How can a binder hold a surface where negative charges surround exposed nonpolar side chains? Carboxylates are costly to take out of water without a partner, while rings and aliphatic groups call for a close fit. This site on a DUF7716 domain-containing protein from Gammaproteobacteria presents both.

Target sequence: MSNLEFEKPYTLEQLVRLLADGVKAASDFCVYTDEYELTGIPSLTCYLAGYPEIDDDDEELYPAFVRENNLELFFYGDQLEDVVRNALTQKANASASEIIDGINWYIKSDTFIDLA

The starting design, a 65-residue minibinder: RRKRTPREKAELIRAIVGSQLKELERKLGNSEIVRRYREEFEKIKEDDAEALRRLARILRELLRQ

This is the structural model for those sequences.
Amino acid sequence: MSNLEFEKPYTLEQLVRLLADGVKAASDFCVYTDEYELTGIPSLTCYLAGYPEIDDDDEELYPAFVRENNLELFFYGDQLEDVVRNALTQKANASASEIIDGINWYIKSDTFIDLA
Amino acid sequence: RRKRTPREKAELIRAIVGSQLKELERKLGNSEIVRRYREEFEKIKEDDAEALRRLARILRELLRQ
């Protein structure tokens, strides 16, 4: 039994399954990817890290891990959890593929997909 | 890398402020200070990045204590 870990590579499929099973991170997180194109596919490599900060110069300062690995912000953690929870509320046995469809719909429309 | 639109920048800063408020609530409970800043946050227009940045600086200073 483990929490979602920061700075560990997950595939999107793995991450979605863990979130669907109710696995939590120890703190607020964002999901970052090593891909420039922000489209959810099951094999997408994802990492958890903290939120950026606003520094004294009013600039966004991403976590060191994100900067050092040239990662791109994919999702805010609470939004991703909401997408997963919404899909499961509609269909208790939603597959990882159906949840990822919801992720891609959310990216496109800023709304939740209708699984029915 | 990927260039953010003004709306996407405001969304990012809004997410940062939201996370700061959660952390502040963990430290101070559901106190009057937390309620006041949450109300201020909710009044800020979603695309008003400058107002959001000002709030983020204030919250960052509070969290340093």

Nothing here is measured at the bench: structures and outcomes alike are computed. Each mutant is made from, and compared with, the incumbent, meaning the best design so far.

## Mutant 1: Arg1Glu

In the binder's opening loop, Arg1 hydrogen-bonds to target Asn70 and forms a salt bridge with Glu72. What does reversing its charge with Arg1Glu do?

Result: The swap is predicted to be tolerated, and the starting design stays. Glu1 only grazes target Tyr36 and Glu72, suggesting that the original bonds contribute little, as is common at flexible chain ends.

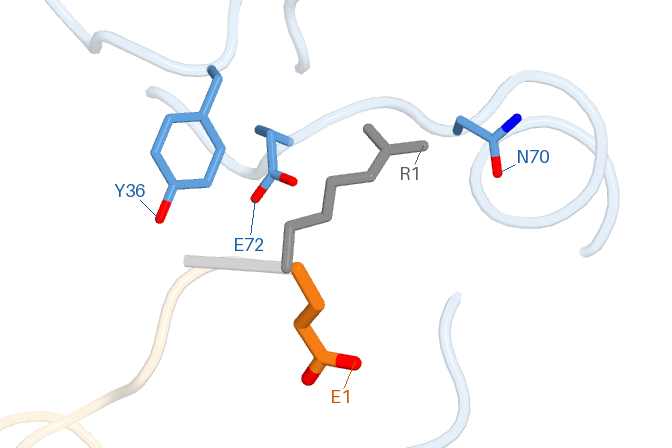
Arg1Glu is shown with the old side chain gray, the new one orange, and target Tyr36, Asn70 and Glu72 blue. Here and below, any dashes link polar atoms that lie close in one sampled model; some don't hold up in repeat predictions, and the text doesn't count them.

## Mutant 2: Arg1Ala and Ser19Val

Ser19, in binder helix 1, hydrogen-bonds to target Asp28 and rests against Tyr51. What if Ser19Val removes its hydroxyl while Arg1Ala removes the bridge to target Glu72?

Result: The pair is predicted to be tolerated, but is not kept. Val19 lies against the same target residues, Ala1 bonds to Glu72 through its backbone, and binder Lys22 picks up target Asp28, possibly compensating.

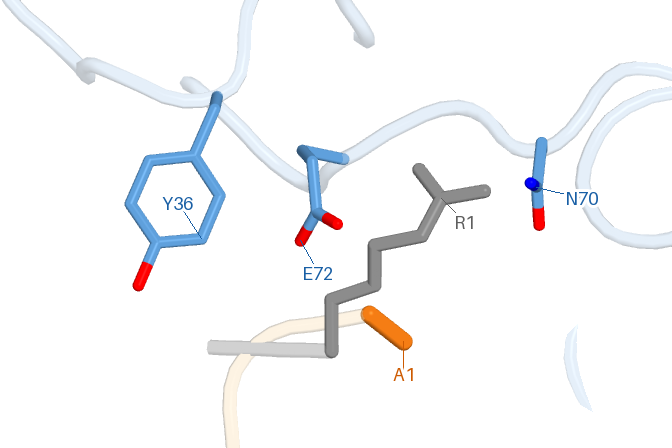
Arg1Ala appears with target Tyr36, Asn70 and Glu72.

## Mutant 3: Arg57Lys

In binder helix 3, Arg57 lies against target Asp58 and pairs with its charge. Can a swap as conservative as Arg57Lys matter?

Result: It is predicted to be advantageous, and this mutant becomes the incumbent. Lys57 keeps the salt bridge and also meets target Ile54, as does binder Ile13. The slimmer lysine may allow closer nonpolar packing without sacrificing charge.

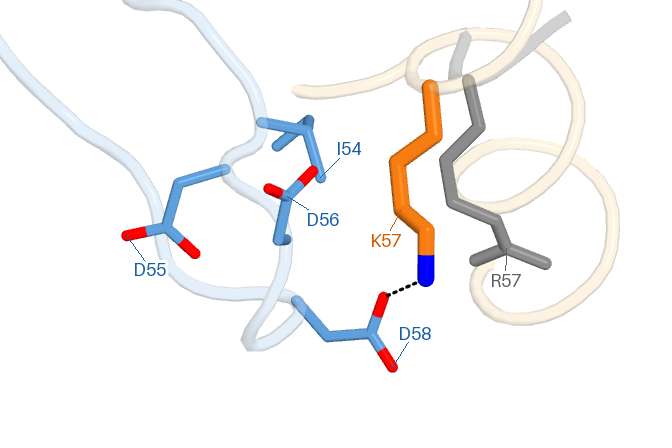
Arg57Lys is drawn with target Ile54, Asp55, Asp56 and Asp58.

## Mutant 4: Glu11Arg

Glu11, in binder helix 1, rests on target Tyr76, with the acidic Asp110 nearby. How does the positive charge of Glu11Arg fare?

Result: This reversal is predicted to be damaging. Arg11 keeps Tyr76 and bridges to Asp110, but binder Arg53 loses its bonds to target Asp58 and Glu60. The local gain may come at the expense of fit elsewhere.

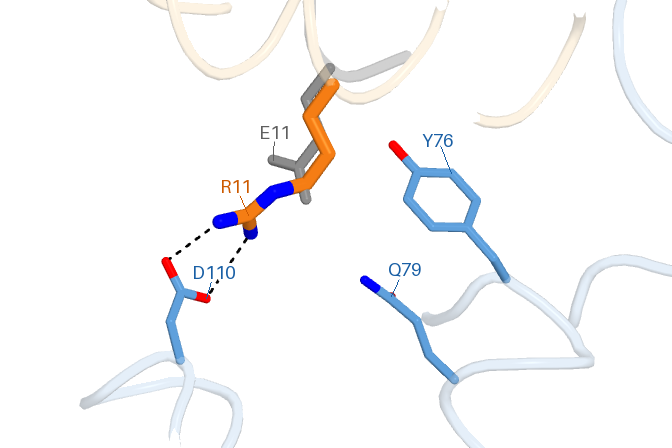
Glu11Arg is shown with target Tyr76, Gln79 and Asp110.

## Mutant 5: Ser19Arg

The binder's small Ser19 contacts target Asp28 and Tyr51. What happens when Ser19Arg offers that aspartate a positive partner?

Result: The swap is predicted to be severely damaging. Arg19 touches both residues without forming a salt bridge, and binder Ala15 leaves Tyr51. Since valine was accommodated here, excess bulk is a likelier cause than the missing hydroxyl.

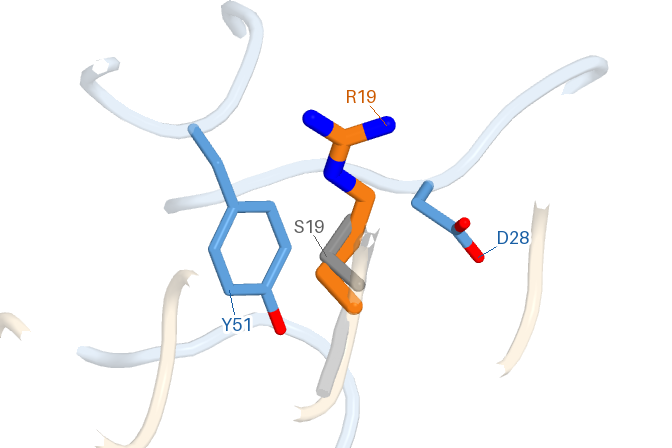
Ser19Arg appears with target Asp28 and Tyr51.

## Mutant 6: Arg60Asn

From helix 3, binder Arg60 bridges to target Glu53 and Asp56. What follows when Arg60Asn makes it short and neutral?

Result: A damaging effect is predicted. Asn60 has no lasting contact with the target, and binder Ile13 and Lys57 come off target Ile54. Arginine's reach and charge probably help secure this acidic stretch.

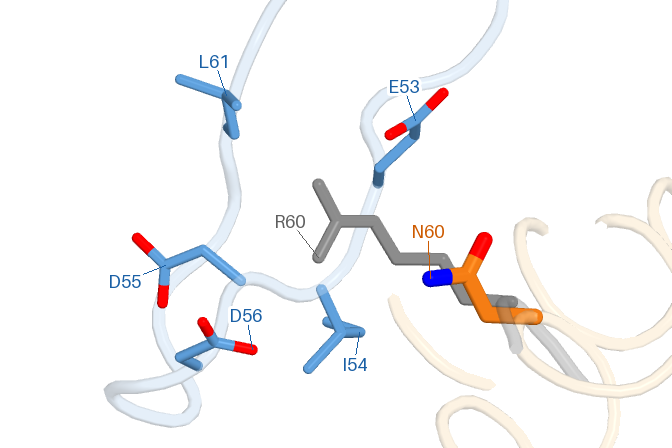
Arg60Asn is drawn with target Glu53, Ile54, Asp55 and Asp56.

## Mutant 7: Leu12Ile

Leu12, in binder helix 1, nestles among target Pro52, Glu60 and Tyr76. Does the site distinguish the isomers exchanged in Leu12Ile?

Result: It does, and the swap is predicted to be severely damaging. Ile12 only skims those residues, and binder Glu11 loses Tyr76. Branching nearer the backbone apparently spoils the fit, although the side chain remains hydrophobic.

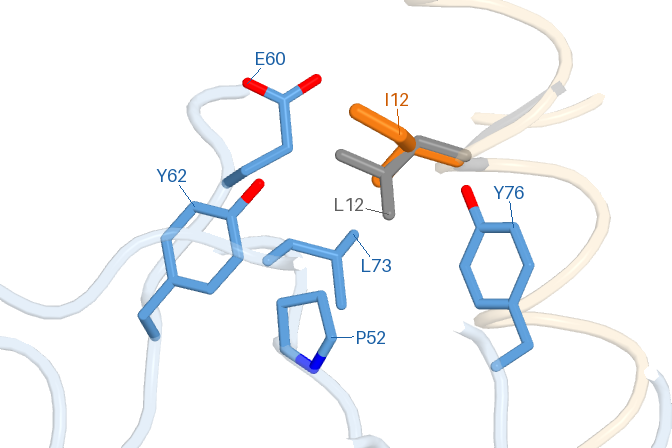
Leu12Ile is shown among target Pro52, Glu60, Tyr62, Leu73 and Tyr76.

## Mutant 8: Glu11Lys and Ala56Val

Binder Glu11 touches target Tyr76, while Ala56, in binder helix 3, touches target Ile54. What do Glu11Lys and Ala56Val do together?

Result: They are predicted to be damaging. Lys11 bridges to target Asp110 but leaves Tyr76, Val56 finds no stable partner, and binder Arg53 again loses its polar bonds. Either swap could be responsible.

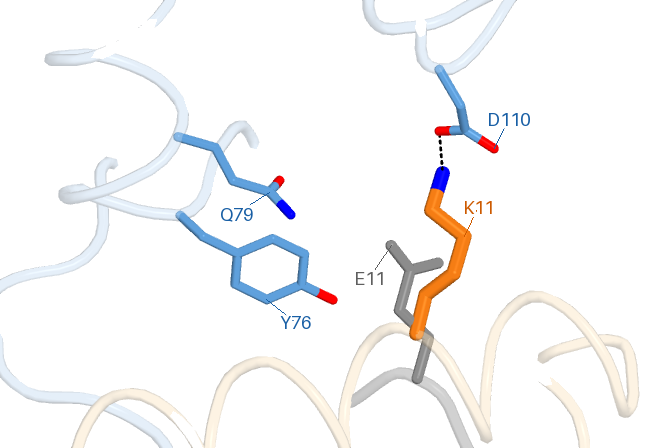
Glu11Lys appears with target Tyr76, Gln79 and Asp110.

## Mutant 9: Glu11Met

Binder Glu11 sets a charged side chain against the ring of target Tyr76. How does the nonpolar alternative Glu11Met compare?

Result: Methionine is predicted to be damaging. It merely brushes target Tyr76 and Gln79, and binder Arg53 loses its bonds to target Asp58 and Glu60. Greater hydrophobicity seems not to ensure packing.

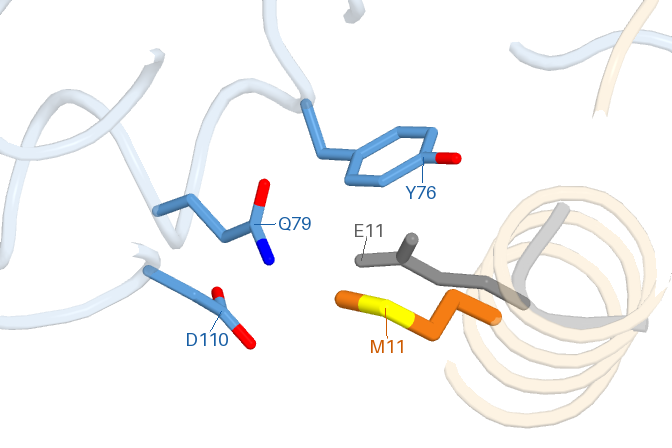
Glu11Met is drawn with target Tyr76, Gln79 and Asp110.

## Mutant 10: Arg1Met

In the incumbent, Arg1 bonds to the backbone of target Leu71 and bridges to Glu72. What does Arg1Met change?

Result: Little, as it is predicted to be tolerated; the incumbent stays. Met1 simply leans on Glu72, again suggesting that this terminal charge is dispensable.

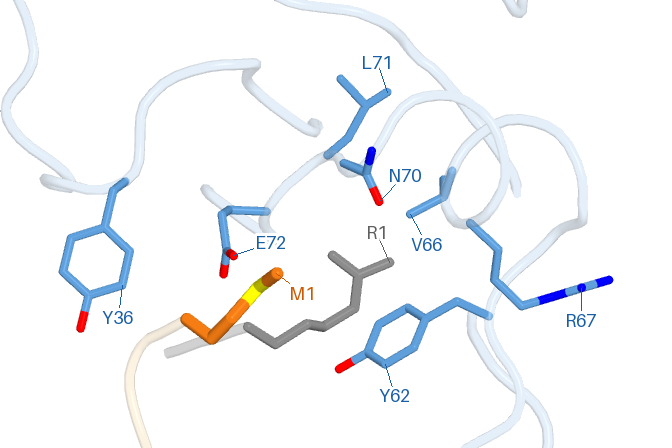
Arg1Met is shown with target residues including Asn70, Leu71 and Glu72.

## Mutant 11: Arg53His

Arg53, in binder helix 3, lies against target Ile54 and Asp58, bonds to the Asp58 backbone and bridges to Glu60. How does Arg53His fare?

Result: It is predicted to be damaging. His53 retains the packing but neither polar bond, probably because it is shorter and mostly neutral. Binder Arg4 picks up target Glu60, apparently without making up the loss.

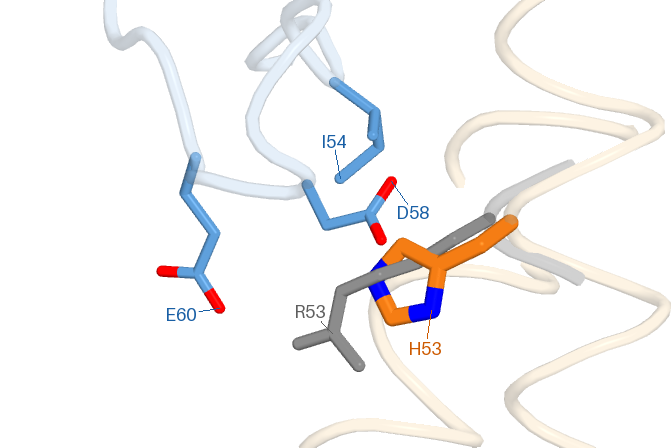
Arg53His appears with target Ile54, Asp58 and Glu60.

## Mutant 12: Ile13Arg and Ala56Ile

Binder Ile13 and Ala56 meet target Ile54 from helices 1 and 3. What comes of combining Ile13Arg with Ala56Ile?

Result: The combination is predicted to be severely damaging. Arg13 trades Ile54 for a bridge to target Asp58, and Ile56 makes only glancing contact with Ile54. Poorer packing there is a plausible cause, though the swaps cannot be separated.

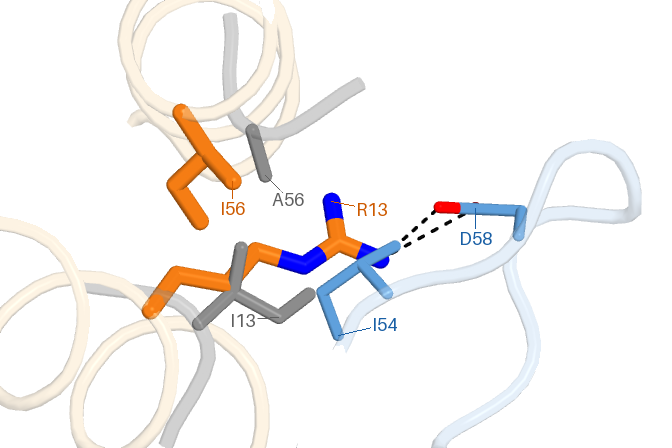
Ile13Arg and Ala56Ile are drawn with target Ile54 and Asp58.

## Mutant 13: Arg60Glu

Binder Arg60 pairs with target Glu53 and Asp56. What does the charge reversal Arg60Glu bring?

Result: The prediction is that it is damaging. The new glutamate bonds to the backbone of target Ile54 but sits near the like charge of Glu53. Together with the asparagine mutant, this suggests a need for positive charge here.

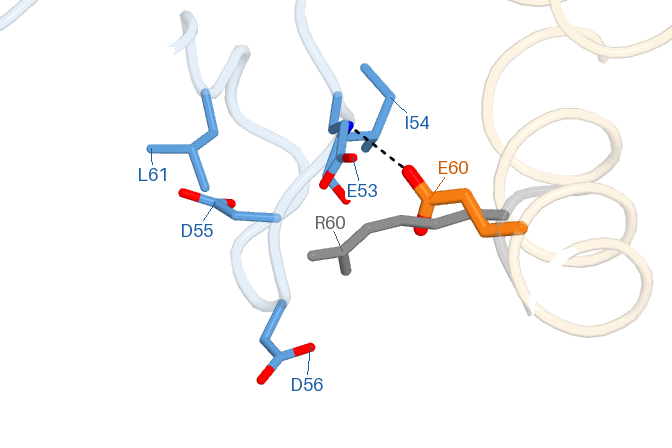
Arg60Glu is shown with target Glu53, Ile54, Asp55 and Asp56.

## Mutant 14: Lys9Arg and Arg53Ile

Lys9, in binder helix 1, has no persistent target contact, whereas binder Arg53 engages target Ile54, Asp58 and Glu60. What happens with Lys9Arg plus Arg53Ile?

Result: The pair is predicted to be advantageous and joins Arg57Lys in the incumbent. Arg9 takes over the Asp58 backbone bond and the Glu60 bridge, while Ile53 rests against Asp58. The polar duties appear to pass between helices, but neither swap is tested alone.

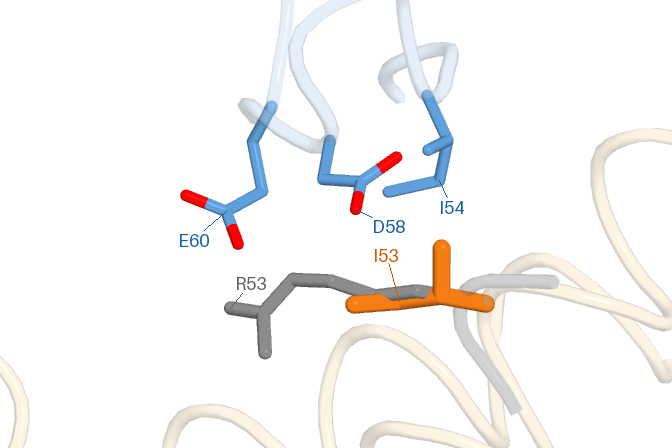
Arg53Ile appears with target Ile54, Asp58 and Glu60.

## Mutant 15: Arg1Ser and Glu11Arg

In the new incumbent, Arg1 pairs with target Glu72, and binder Glu11 still touches target Tyr76. How do Arg1Ser and Glu11Arg fare here?

Result: They are predicted to be tolerated, but are not carried forward. Ser1 hydrogen-bonds to Glu72, and Arg11 holds Tyr76 while bridging to target Asp110. The contacts do not settle why this differs from Glu11Arg alone; both the background and the companion swap are new.

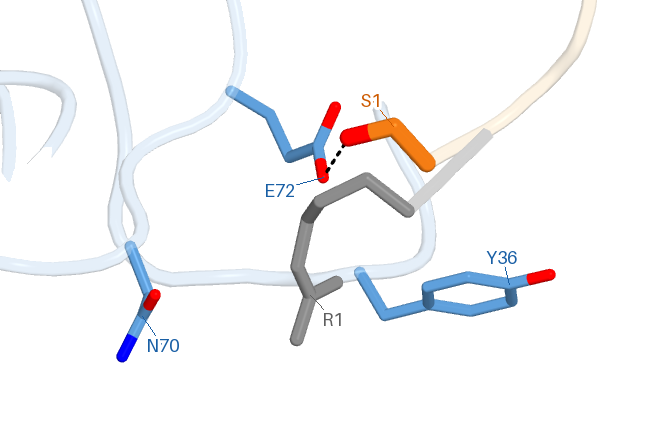
Arg1Ser is drawn with target Tyr36, Asn70 and Glu72.

## Mutant 16: Arg7Lys

Arg7, in binder helix 1, bridges to target Asp110 in the starting design but has no regular partner in the incumbent. Does Arg7Lys make a difference?

Result: Lysine is predicted to be tolerated, leaving the incumbent in place. It also stays unengaged, so there is probably little to gain or lose.

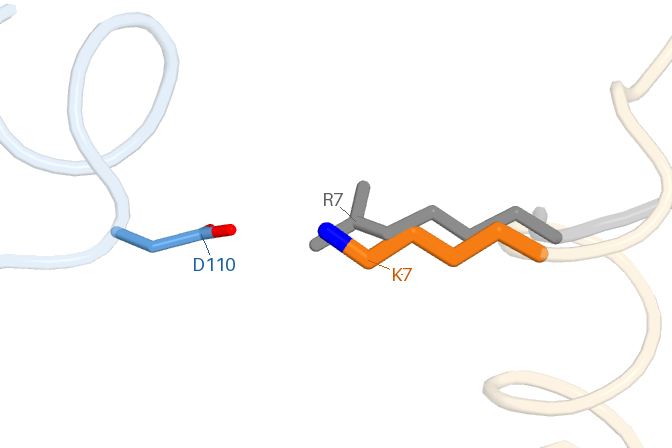
Arg7Lys is shown with target Asp110.

## Mutant 17: Glu11Arg and Ile13Val

Binder Glu11 lies on target Tyr76, and binder Ile13 now only brushes target Ile54 and Glu60. What do Glu11Arg and Ile13Val yield?

Result: Together they are predicted to be damaging. Arg11 adds the bridge to target Asp110 and Val13 meets Ile54, yet binder Leu12 leaves target Pro52. Mutant 15 loses that contact too, so it is not a sufficient explanation.

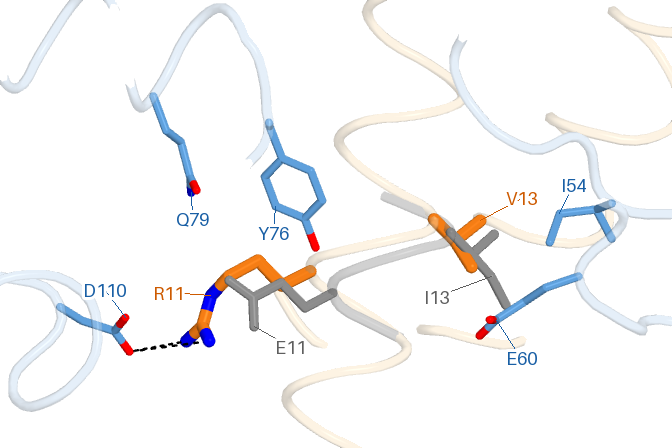
Glu11Arg and Ile13Val appear with target Ile54, Glu60, Tyr76 and Asp110.

## Mutant 18: Arg4Trp

Arg4, in the binder's opening loop, hydrogen-bonds to target Tyr62. How does the site receive the large ring of Arg4Trp?

Result: The swap is predicted to be tolerated and is not adopted. Trp4 keeps a bond to Tyr62 and adds contact with target Leu73, while binder Arg1 releases target Glu72. Preserving the hydrogen bond may be enough.

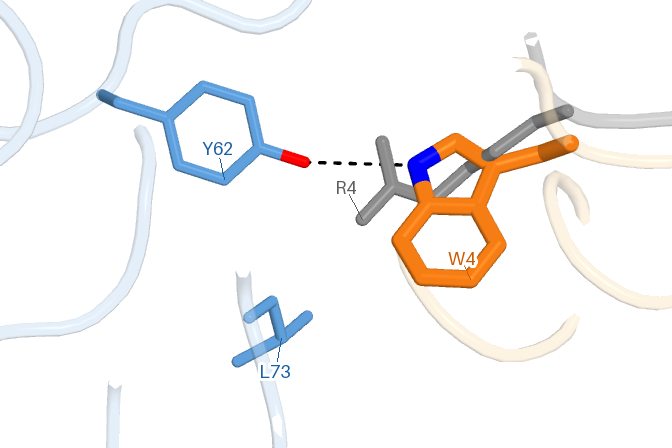
Arg4Trp is drawn with target Tyr62 and Leu73.

## Mutant 19: Glu11Arg and Glu39Arg

Binder Glu11 contacts target Tyr76, while Glu39, in binder helix 2, makes no sustained target contact. What if Glu11Arg and Glu39Arg turn both positive?

Result: This mutant is predicted to be damaging. Arg11 bridges to target Asp110 but leaves Tyr76, Arg39 remains unengaged, and binder Ala15 loses target Tyr51. Lost tyrosine packing may outweigh the added attraction, though neither swap can be singled out.

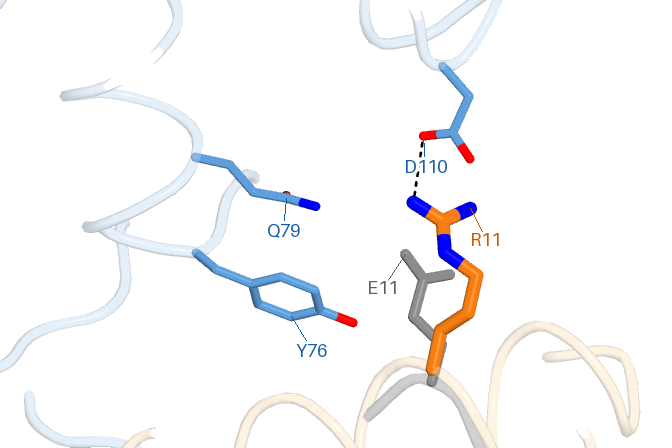
Glu11Arg is shown with target Tyr76, Gln79 and Asp110.

## What this target wants

The best design is mutant 14, carrying Lys9Arg, Arg53Ile and Arg57Lys. Together these are predicted to be strongly advantageous over the start, and the interface is modelled with confidence.

Final sequence: RRKRTPRERAELIRAIVGSQLKELERKLGNSEIVRRYREEFEKIKEDDAEALIRLAKILRELLRQ

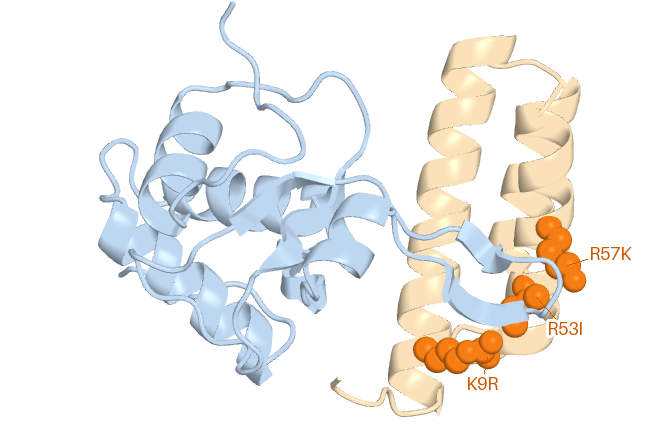
The final complex shows the target pale blue, the binder pale orange, and side chains that differ from the start as orange spheres.

The predictions favor a closely fitted helix 1. Binder Leu12 sits among target Pro52, Glu60 and Tyr76, with binder Ala15 on target Tyr51 and Tyr76, and binder Ile16 on target Pro52 and Ile54. Binder position 19 suits a small side chain, and no replacement tried improves on Glu11 against target Tyr76. From helix 3, binder Ala56 and Lys57 cover target Ile54.

Around this core, they favor long, positive side chains: binder Arg9 for target Glu60, Lys57 for Asp58, and Arg60 for Asp56, alongside the untested pairing of binder Lys22 with target Asp78. Isoleucine suits binder position 53 when Arg9 supplies the polar bonds. Binder positions 1, 4 and 7 accept the swaps tried.

The predictions argue against isoleucine at binder position 12, arginine at 19 and removing the positive charge at 60. Larger residues at 56 are suspect, though seen only in paired swaps. A new salt bridge is no guarantee of better predicted binding: reaching target Asp110 from position 11 never yields an advantage.